# A nanobody against a bacterial GIY-YIG domain-containing protein

A phenylalanine on a strand of the target, a bacterial GIY-YIG domain-containing protein, offers a binder an aromatic surface to lean on. The site also includes leucines and isoleucines in helices and charged residues in loops.

Target sequence: MTKNNHFIYILTNKNHTTFYVGRTIDLIQRIYTHRQKLVEGFTKKYNLTKLVYFESGGDFESSLARERKIKKYCRAWKKNLIESINPEWKDLYNLITKT

Starting nanobody: QVQLVESGGGLVQAGDSLRLSCAASGRTSRLYNMAWFRQAPGKEREFVAAINLKGGSTYYADSVRGRFTISKDNAKNTVNLRMNSLKSEDTAIYYCAASTLNLRSMVGEERFYEYWGQGTQVTVSS

Computed backbone of the complex, before any changes:
Amino acid sequence: MTKNNHFIYILTNKNHTTFYVGRTIDLIQRIYTHRQKLVEGFTKKYNLTKLVYFESGGDFESSLARERKIKKYCRAWKKNLIESINPEWKDLYNLITKT
Amino acid sequence: QVQLVESGGGLVQAGDSLRLSCAASGRTSRLYNMAWFRQAPGKEREFVAAINLKGGSTYYADSVRGRFTISKDNAKNTVNLRMNSLKSEDTAIYYCAASTLNLRSMVGEERFYEYWGQGTQVTVSS
Repeated sequence: MTKNNHFIYILTNKNHTTFYVGRTIDLIQRIYTHRQKLVEGFTKKYNLTKLVYFESGGDFESSLARERKIKKYCRAWKKNLIESINPEWKDLYNLITKT
Repeated sequence: QVQLVESGGGLVQAGDSLRLSCAASGRTSRLYNMAWFRQAPGKEREFVAAINLKGGSTYYADSVRGRFTISKDNAKNTVNLRMNSLKSEDTAIYYCAASTLNLRSMVGEERFYEYWGQGTQVTVSS
């Protein structure tokens, strides 16, 4: 998690019915702000605070392209992507902050 | 829901071999990755080796590559670490760990392991 430090992530609600795809250079801080509802917008409005997916991207351009691609996935494809690393749909925030 | 128990630690001479085992019990069908980590006195815990329980892929830290082999025994729900050509630098408490995540490239990151054993001491004398 050091070089090429862009991340793509997916947040969802308790019932896994609504998804938000985002990109950031500081994953822990960005998810913290979503969980504290400190940013106006979609995730605050729909209570999307559960981190269910992330990947380490490449540089800025490749991470931007990847984010755009995943945003266009239908719900089933987003679920498949999430389940590829997180089959039990655990909230990953508590894991990434333990260090 | 998952318990891990390490065994096989002990005192050996440099150059010797040793085999560690980790027995998993409980709801083990939930597990996707198992790994060994180790912690020497005064050091941070470090990754040693991991195995994907579904596909069998194995992963090794650079410091042990070529000397250590991780394997699984499906019949006994155990994962083994065969340690050859042991060095004094291998002296540590060895921990078994397990995760319900398919960690892929993240297998070396201890924060993603939800279940941990109590550790077994390996001491390599010169």

All structures and binding effects described here are computed, and none is measured. Numbering runs sequentially along each chain, and residues belong to the nanobody unless marked as the target's. Each step modifies the template, meaning the best design so far.

Step 1. Thr100→Ala shortens a residue in CDR3, the third binding loop, that only grazes target Pro87, Glu88 and Lys90. The calculation strongly disfavors it. No reliable binding pose emerges, and such light contacts hardly explain the loss, though threonine may help shape the loop.

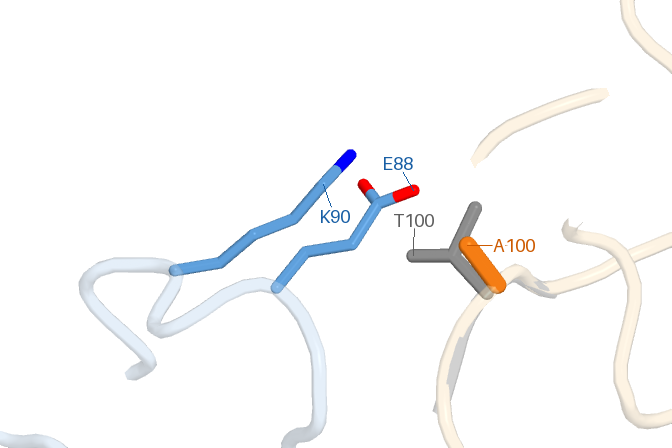
Thr100→Ala is overlaid on the earlier pose, with the old side chain gray, the new one orange, and target Glu88 and Lys90 blue. These views use one predicted model apiece and draw its polar contacts as dashes; the discussion ignores those that don't recur across predictions.

Step 2. Arg30→Lys alters a CDR1 residue that rests against target Glu88 and forms a salt bridge with it, close to the like charge of target Lys90. The variant ranks worse. Its placement is uncertain, which suggests that charge alone cannot substitute for arginine's reach and broad, flat tip.

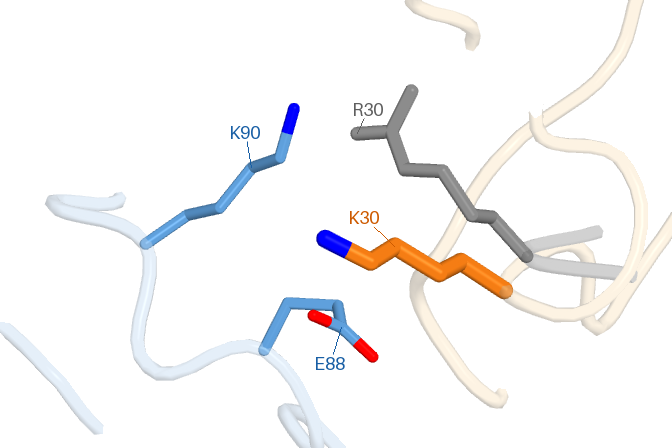
Arg30→Lys is shown with target Glu88 and Lys90.

Step 3. Leu101→Phe + Asn102→Glu changes adjacent CDR3 residues. The leucine nestles against target Asn86, Leu92 and Leu95, while the asparagine touches target Ile85 and hydrogen-bonds to the backbone of target Ser84. A large predicted loss follows. With no dependable pose, crowding by the ring and a misplaced charge are both plausible causes.

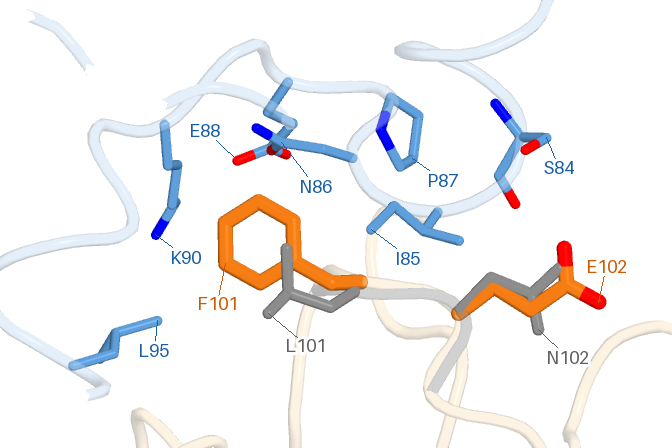
Leu101→Phe + Asn102→Glu is overlaid on the earlier pose, with target residues including Ser84, Ile85, Asn86 and Leu95.

Step 4. Phe112→Thr removes a CDR3 ring that lies against target Met1, Phe54 and Ile96. This design is predicted to bind more weakly. It cannot be placed with confidence, and threonine is probably too short and polar for this hydrophobic patch.

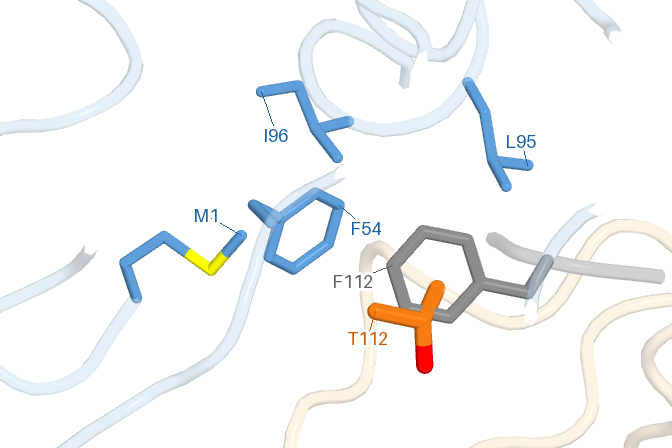
Phe112→Thr is shown with target Met1, Phe54, Leu95 and Ile96.

Step 5. Phe112→Met exchanges the same ring, on the same patch, for a flexible chain. It ranks better and becomes the template. Methionine keeps the contact with target Phe54 and trades target Met1 and Ile96 for Leu95, while the backbone of nanobody Arg111 gains a hydrogen bond to target Lys98. A pliable hydrophobic side chain may let the loop settle more comfortably.

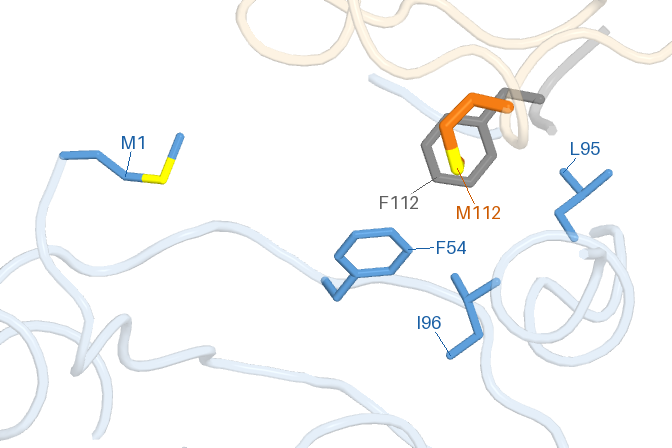
Phe112→Met is shown with target Met1, Phe54, Leu95 and Ile96.

Step 6. Met106→Tyr replaces another CDR3 residue touching target Phe54. The calculation favors it, and it is carried forward. Tyrosine still meets that ring and adds hydrogen bonds to target Ser56, including its backbone. The benefit likely comes from serving both the nonpolar and polar parts of this strand.

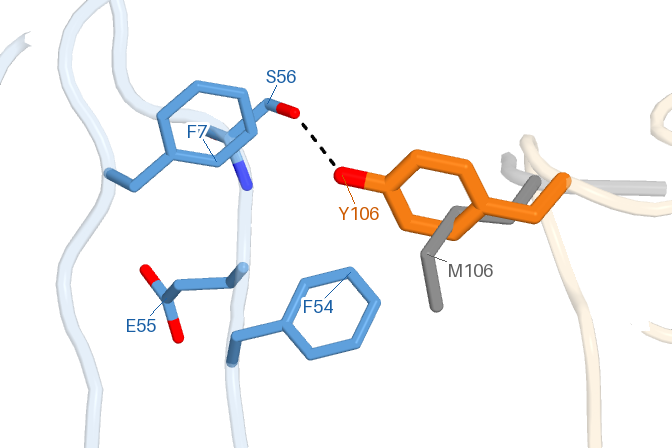
Met106→Tyr is shown with target Phe7, Phe54, Glu55 and Ser56.

Step 7. Tyr113→Asp changes a CDR3 residue whose backbone hydrogen-bonds to target Lys98. The predicted loss is large, and no convincing pose remains. Aspartate has the same backbone, so that bond does not explain the result; perhaps the ring supports the loop.

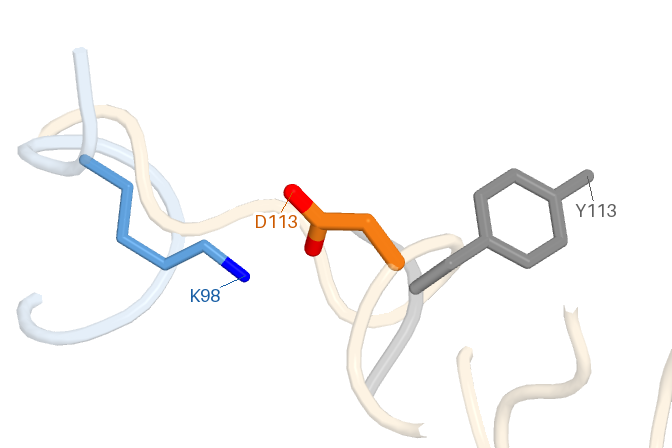
Tyr113→Asp is overlaid on the earlier pose beside target Lys98.

Step 8. Tyr32→Ile + Arg104→Asn alters a CDR1 ring resting on target Pro87 and a CDR3 arginine that hydrogen-bonds to target Ser84 and lies along target Ile85. The pair ranks far worse. Ile32 still meets the proline, but Asn104 loses the hydrogen bond and only brushes target Ile85. Met112 also leaves target Leu95, and Arg30 is no longer near target Lys90. Lost reach at 104 is a plausible cause, though neither replacement is tested alone.

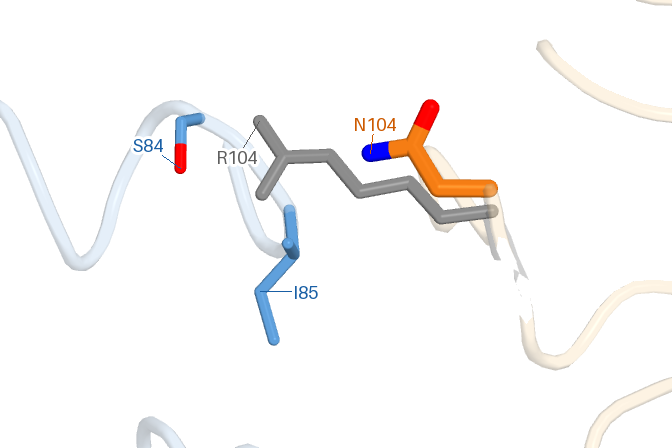
Arg104→Asn is shown with target Ser84 and Ile85.

Step 9. Tyr115→Phe removes a hydroxyl from a CDR3 residue with no lasting target contact. The ranking is essentially unchanged, and the template keeps tyrosine. Phenylalanine makes no lasting contact either, so the hydroxyl appears dispensable.

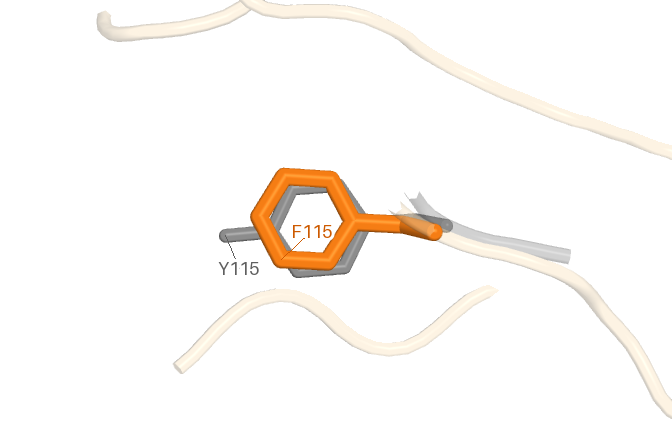
Tyr115→Phe is shown with no target residue near enough to draw.

Step 10. Glu109→Tyr + Glu114→Asn removes two CDR3 charges. Glu109 skims target Met1, while Glu114 lies against target Lys90 in a salt bridge. The combination is strongly disfavored by the calculation. The nanobody adopts a different pose, with Tyr109 on target Ile85 and Asn114 on target Phe7. Losing the bridge may contribute, but either replacement could be responsible.

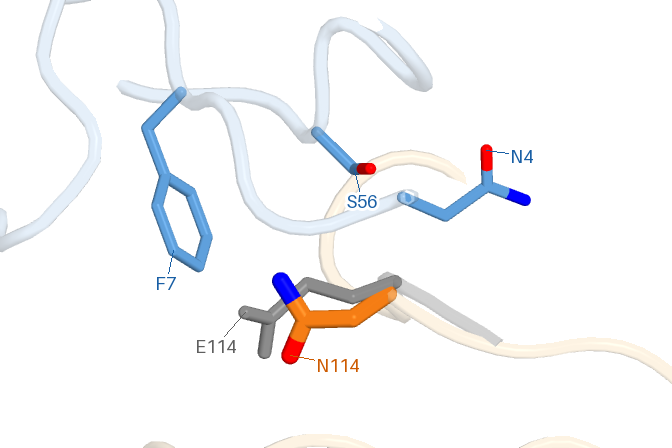
Glu114→Asn is shown with target Asn4, Phe7 and Ser56, the old binder overlaid on the new pose.

Step 11. Thr100→Ser removes a methyl group from a residue that, in the current template, leans on target Glu88 and hydrogen-bonds to target Lys90. Binding is predicted to be much weaker. Serine keeps the hydrogen bond but loses the packing. Together with the alanine result, this suggests that threonine's branched shape matters.

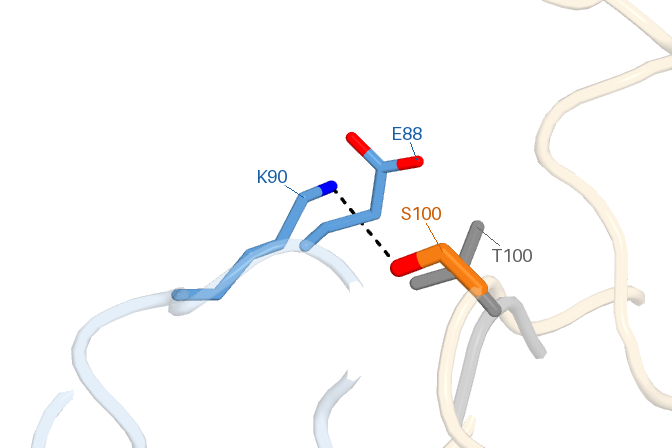
Thr100→Ser is shown with target Glu88 and Lys90.

Step 12. Tyr106→Lys + Arg111→Val replaces the ring that engages target Phe54 and Ser56, along with a CDR3 arginine that contacts and hydrogen-bonds to target Ile96 and Lys98. The result is a large predicted loss. No trustworthy pose is found. Lysine lacks the aromatic face and valine the reach, so both may contribute.

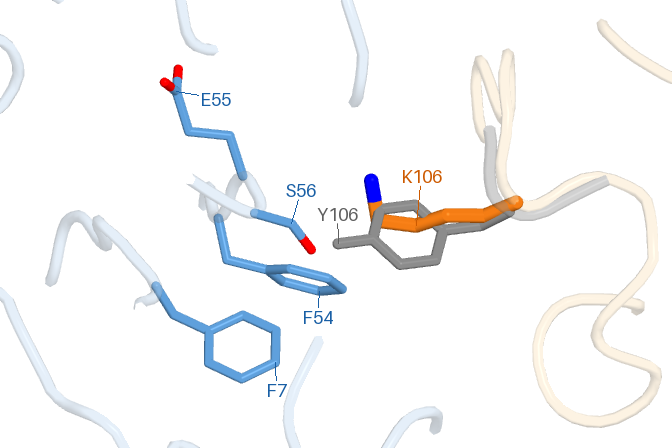
Tyr106→Lys is overlaid on the earlier pose with target Phe7, Phe54, Glu55 and Ser56.

Step 13. Glu109→Tyr, now alone, changes the residue that skims target Met1. It ranks far worse. Tyrosine touches that methionine just as lightly, but Met112 loses contact with target Leu95, hinting at a disturbed loop. The loss in step 10 therefore cannot simply be assigned to Glu114→Asn.

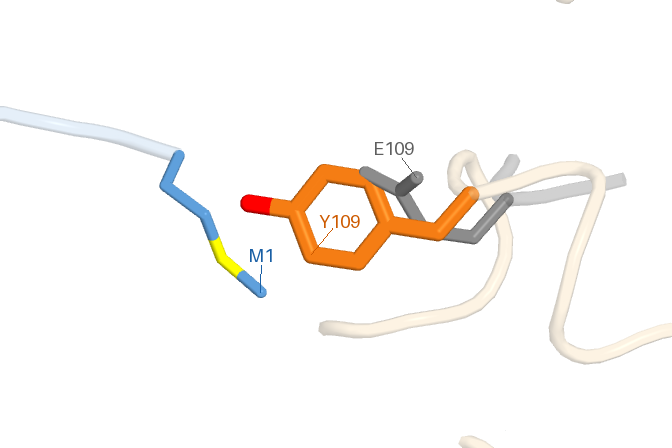
Glu109→Tyr is shown with target Met1.

Step 14. Tyr32→Asp + Tyr113→Arg puts charges in place of the ring on target Pro87 and the residue whose backbone bonds to target Lys98. The calculation heavily disfavors the pair and gives no secure pose. Lost packing on the proline or lost loop support could account for this, but the two cannot be separated.

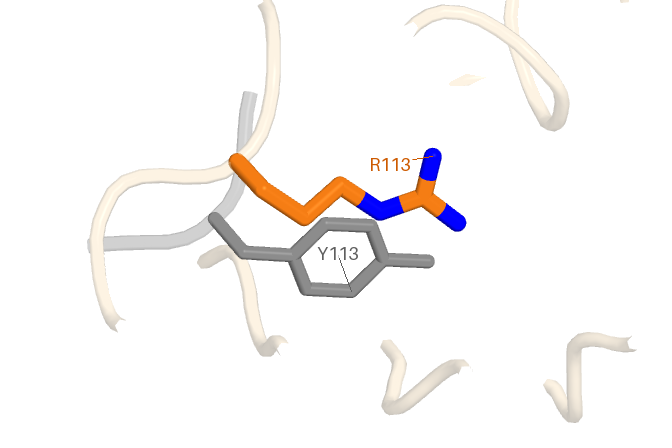
Tyr113→Arg is shown with no target residue near enough to draw.

Step 15. Gly55→Asp + Glu110→Tyr changes residues in CDR2 and CDR3, neither in sustained contact with the target. The variant is predicted to bind more tightly, and both replacements enter the template. Tyr110 rests on target Thr99, while Asp55 finds no steady partner. Arg111 exchanges a hydrogen bond to the backbone of target Ile96 for one to that of target Lys98. The added packing may explain the gain, but the credit belongs to the pair.

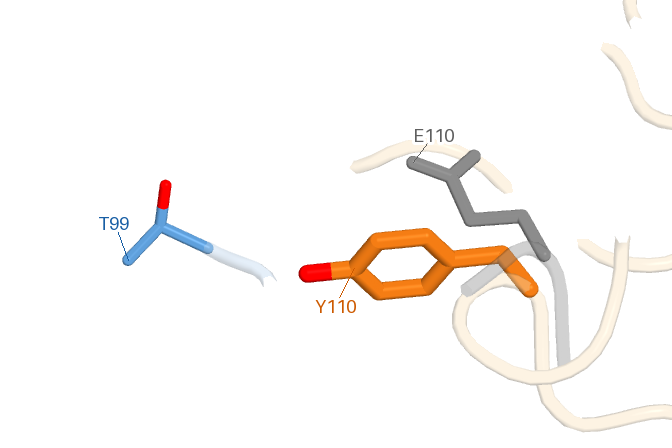
Glu110→Tyr is shown with target Thr99.

Step 16. Asn102→Glu + Tyr110→Phe alters the residue bonded to the backbone of target Ser84 and Ile85, and takes the hydroxyl from the ring on target Thr99. This design ranks far worse and cannot be placed reliably. Glutamate at 102, shared with step 3, is the natural suspect, although neither step isolates it.

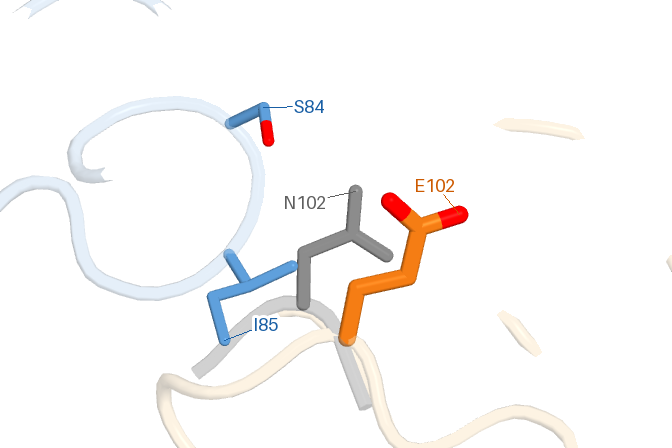
Asn102→Glu is shown with target Ser84 and Ile85.

Step 17. Asn102→Asp turns the amide beside target Ser84 and Ile85 into a carboxylate of similar size. The predicted loss is large, with no well-defined pose. Asparagine probably donates a hydrogen bond to the backbone carbonyl of target Ser84, which a charged aspartate or glutamate cannot do.

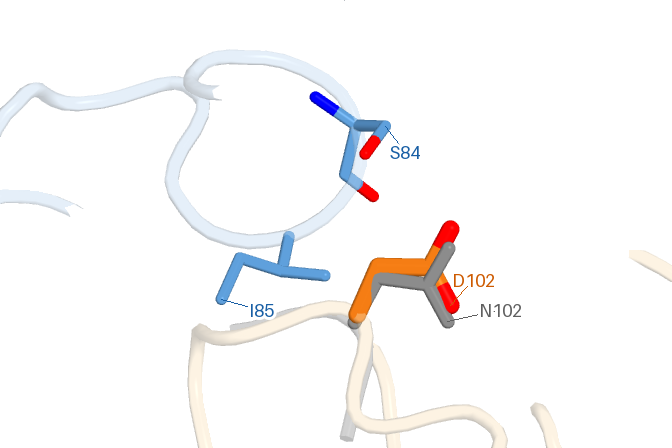
Asn102→Asp is shown with target Ser84 and Ile85.

The best design is the template from step 15, carrying Gly55→Asp + Met106→Tyr + Glu110→Tyr + Phe112→Met. It ranks far better than the start, and its interface is predicted with moderate confidence.

Final nanobody: QVQLVESGGGLVQAGDSLRLSCAASGRTSRLYNMAWFRQAPGKEREFVAAINLKDGSTYYADSVRGRFTISKDNAKNTVNLRMNSLKSEDTAIYYCAASTLNLRSYVGEYRMYEYWGQGTQVTVSS

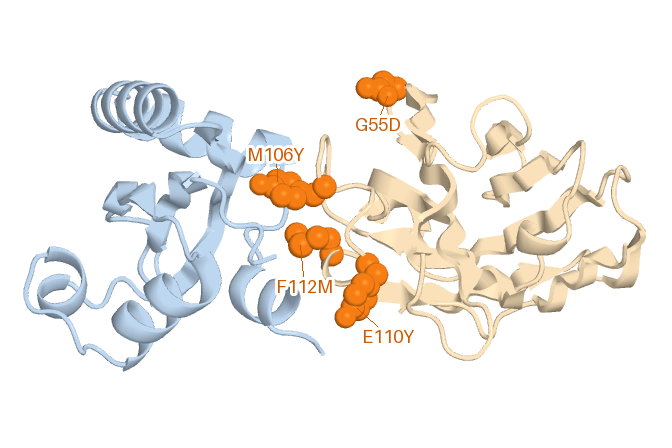
The final complex shows the target in pale blue and the nanobody in pale orange, with side chains that differ from the start as orange spheres.

Against this target, the predictions favor an interface carried mainly by CDR3. Around target Phe54, they prefer a flexible hydrophobic methionine at 112 and a tyrosine at 106 that also hydrogen-bonds to target Ser56. Leu101 covers target Leu92 and Leu95, while the neutral amide of Asn102 and the long side chain of Arg104 engage target Ser84 and Ile85. Tyr110, Arg111 and the backbone of Tyr113 hold the target's C-terminal end, though Tyr110 is favored only in a step shared with Asp55.

At the target's charged loop, the favored design pairs Arg30 with target Glu88 and Glu114 with target Lys90, keeps the branched Thr100, and sets Tyr32 on target Pro87. The predictions argue against an acid at 102 or 113, a smaller residue at 100, threonine at 112, lysine at 30 and tyrosine at 109. They also counsel care with CDR3 side chains that scarcely meet the target, since these may shape the loop for the residues that do.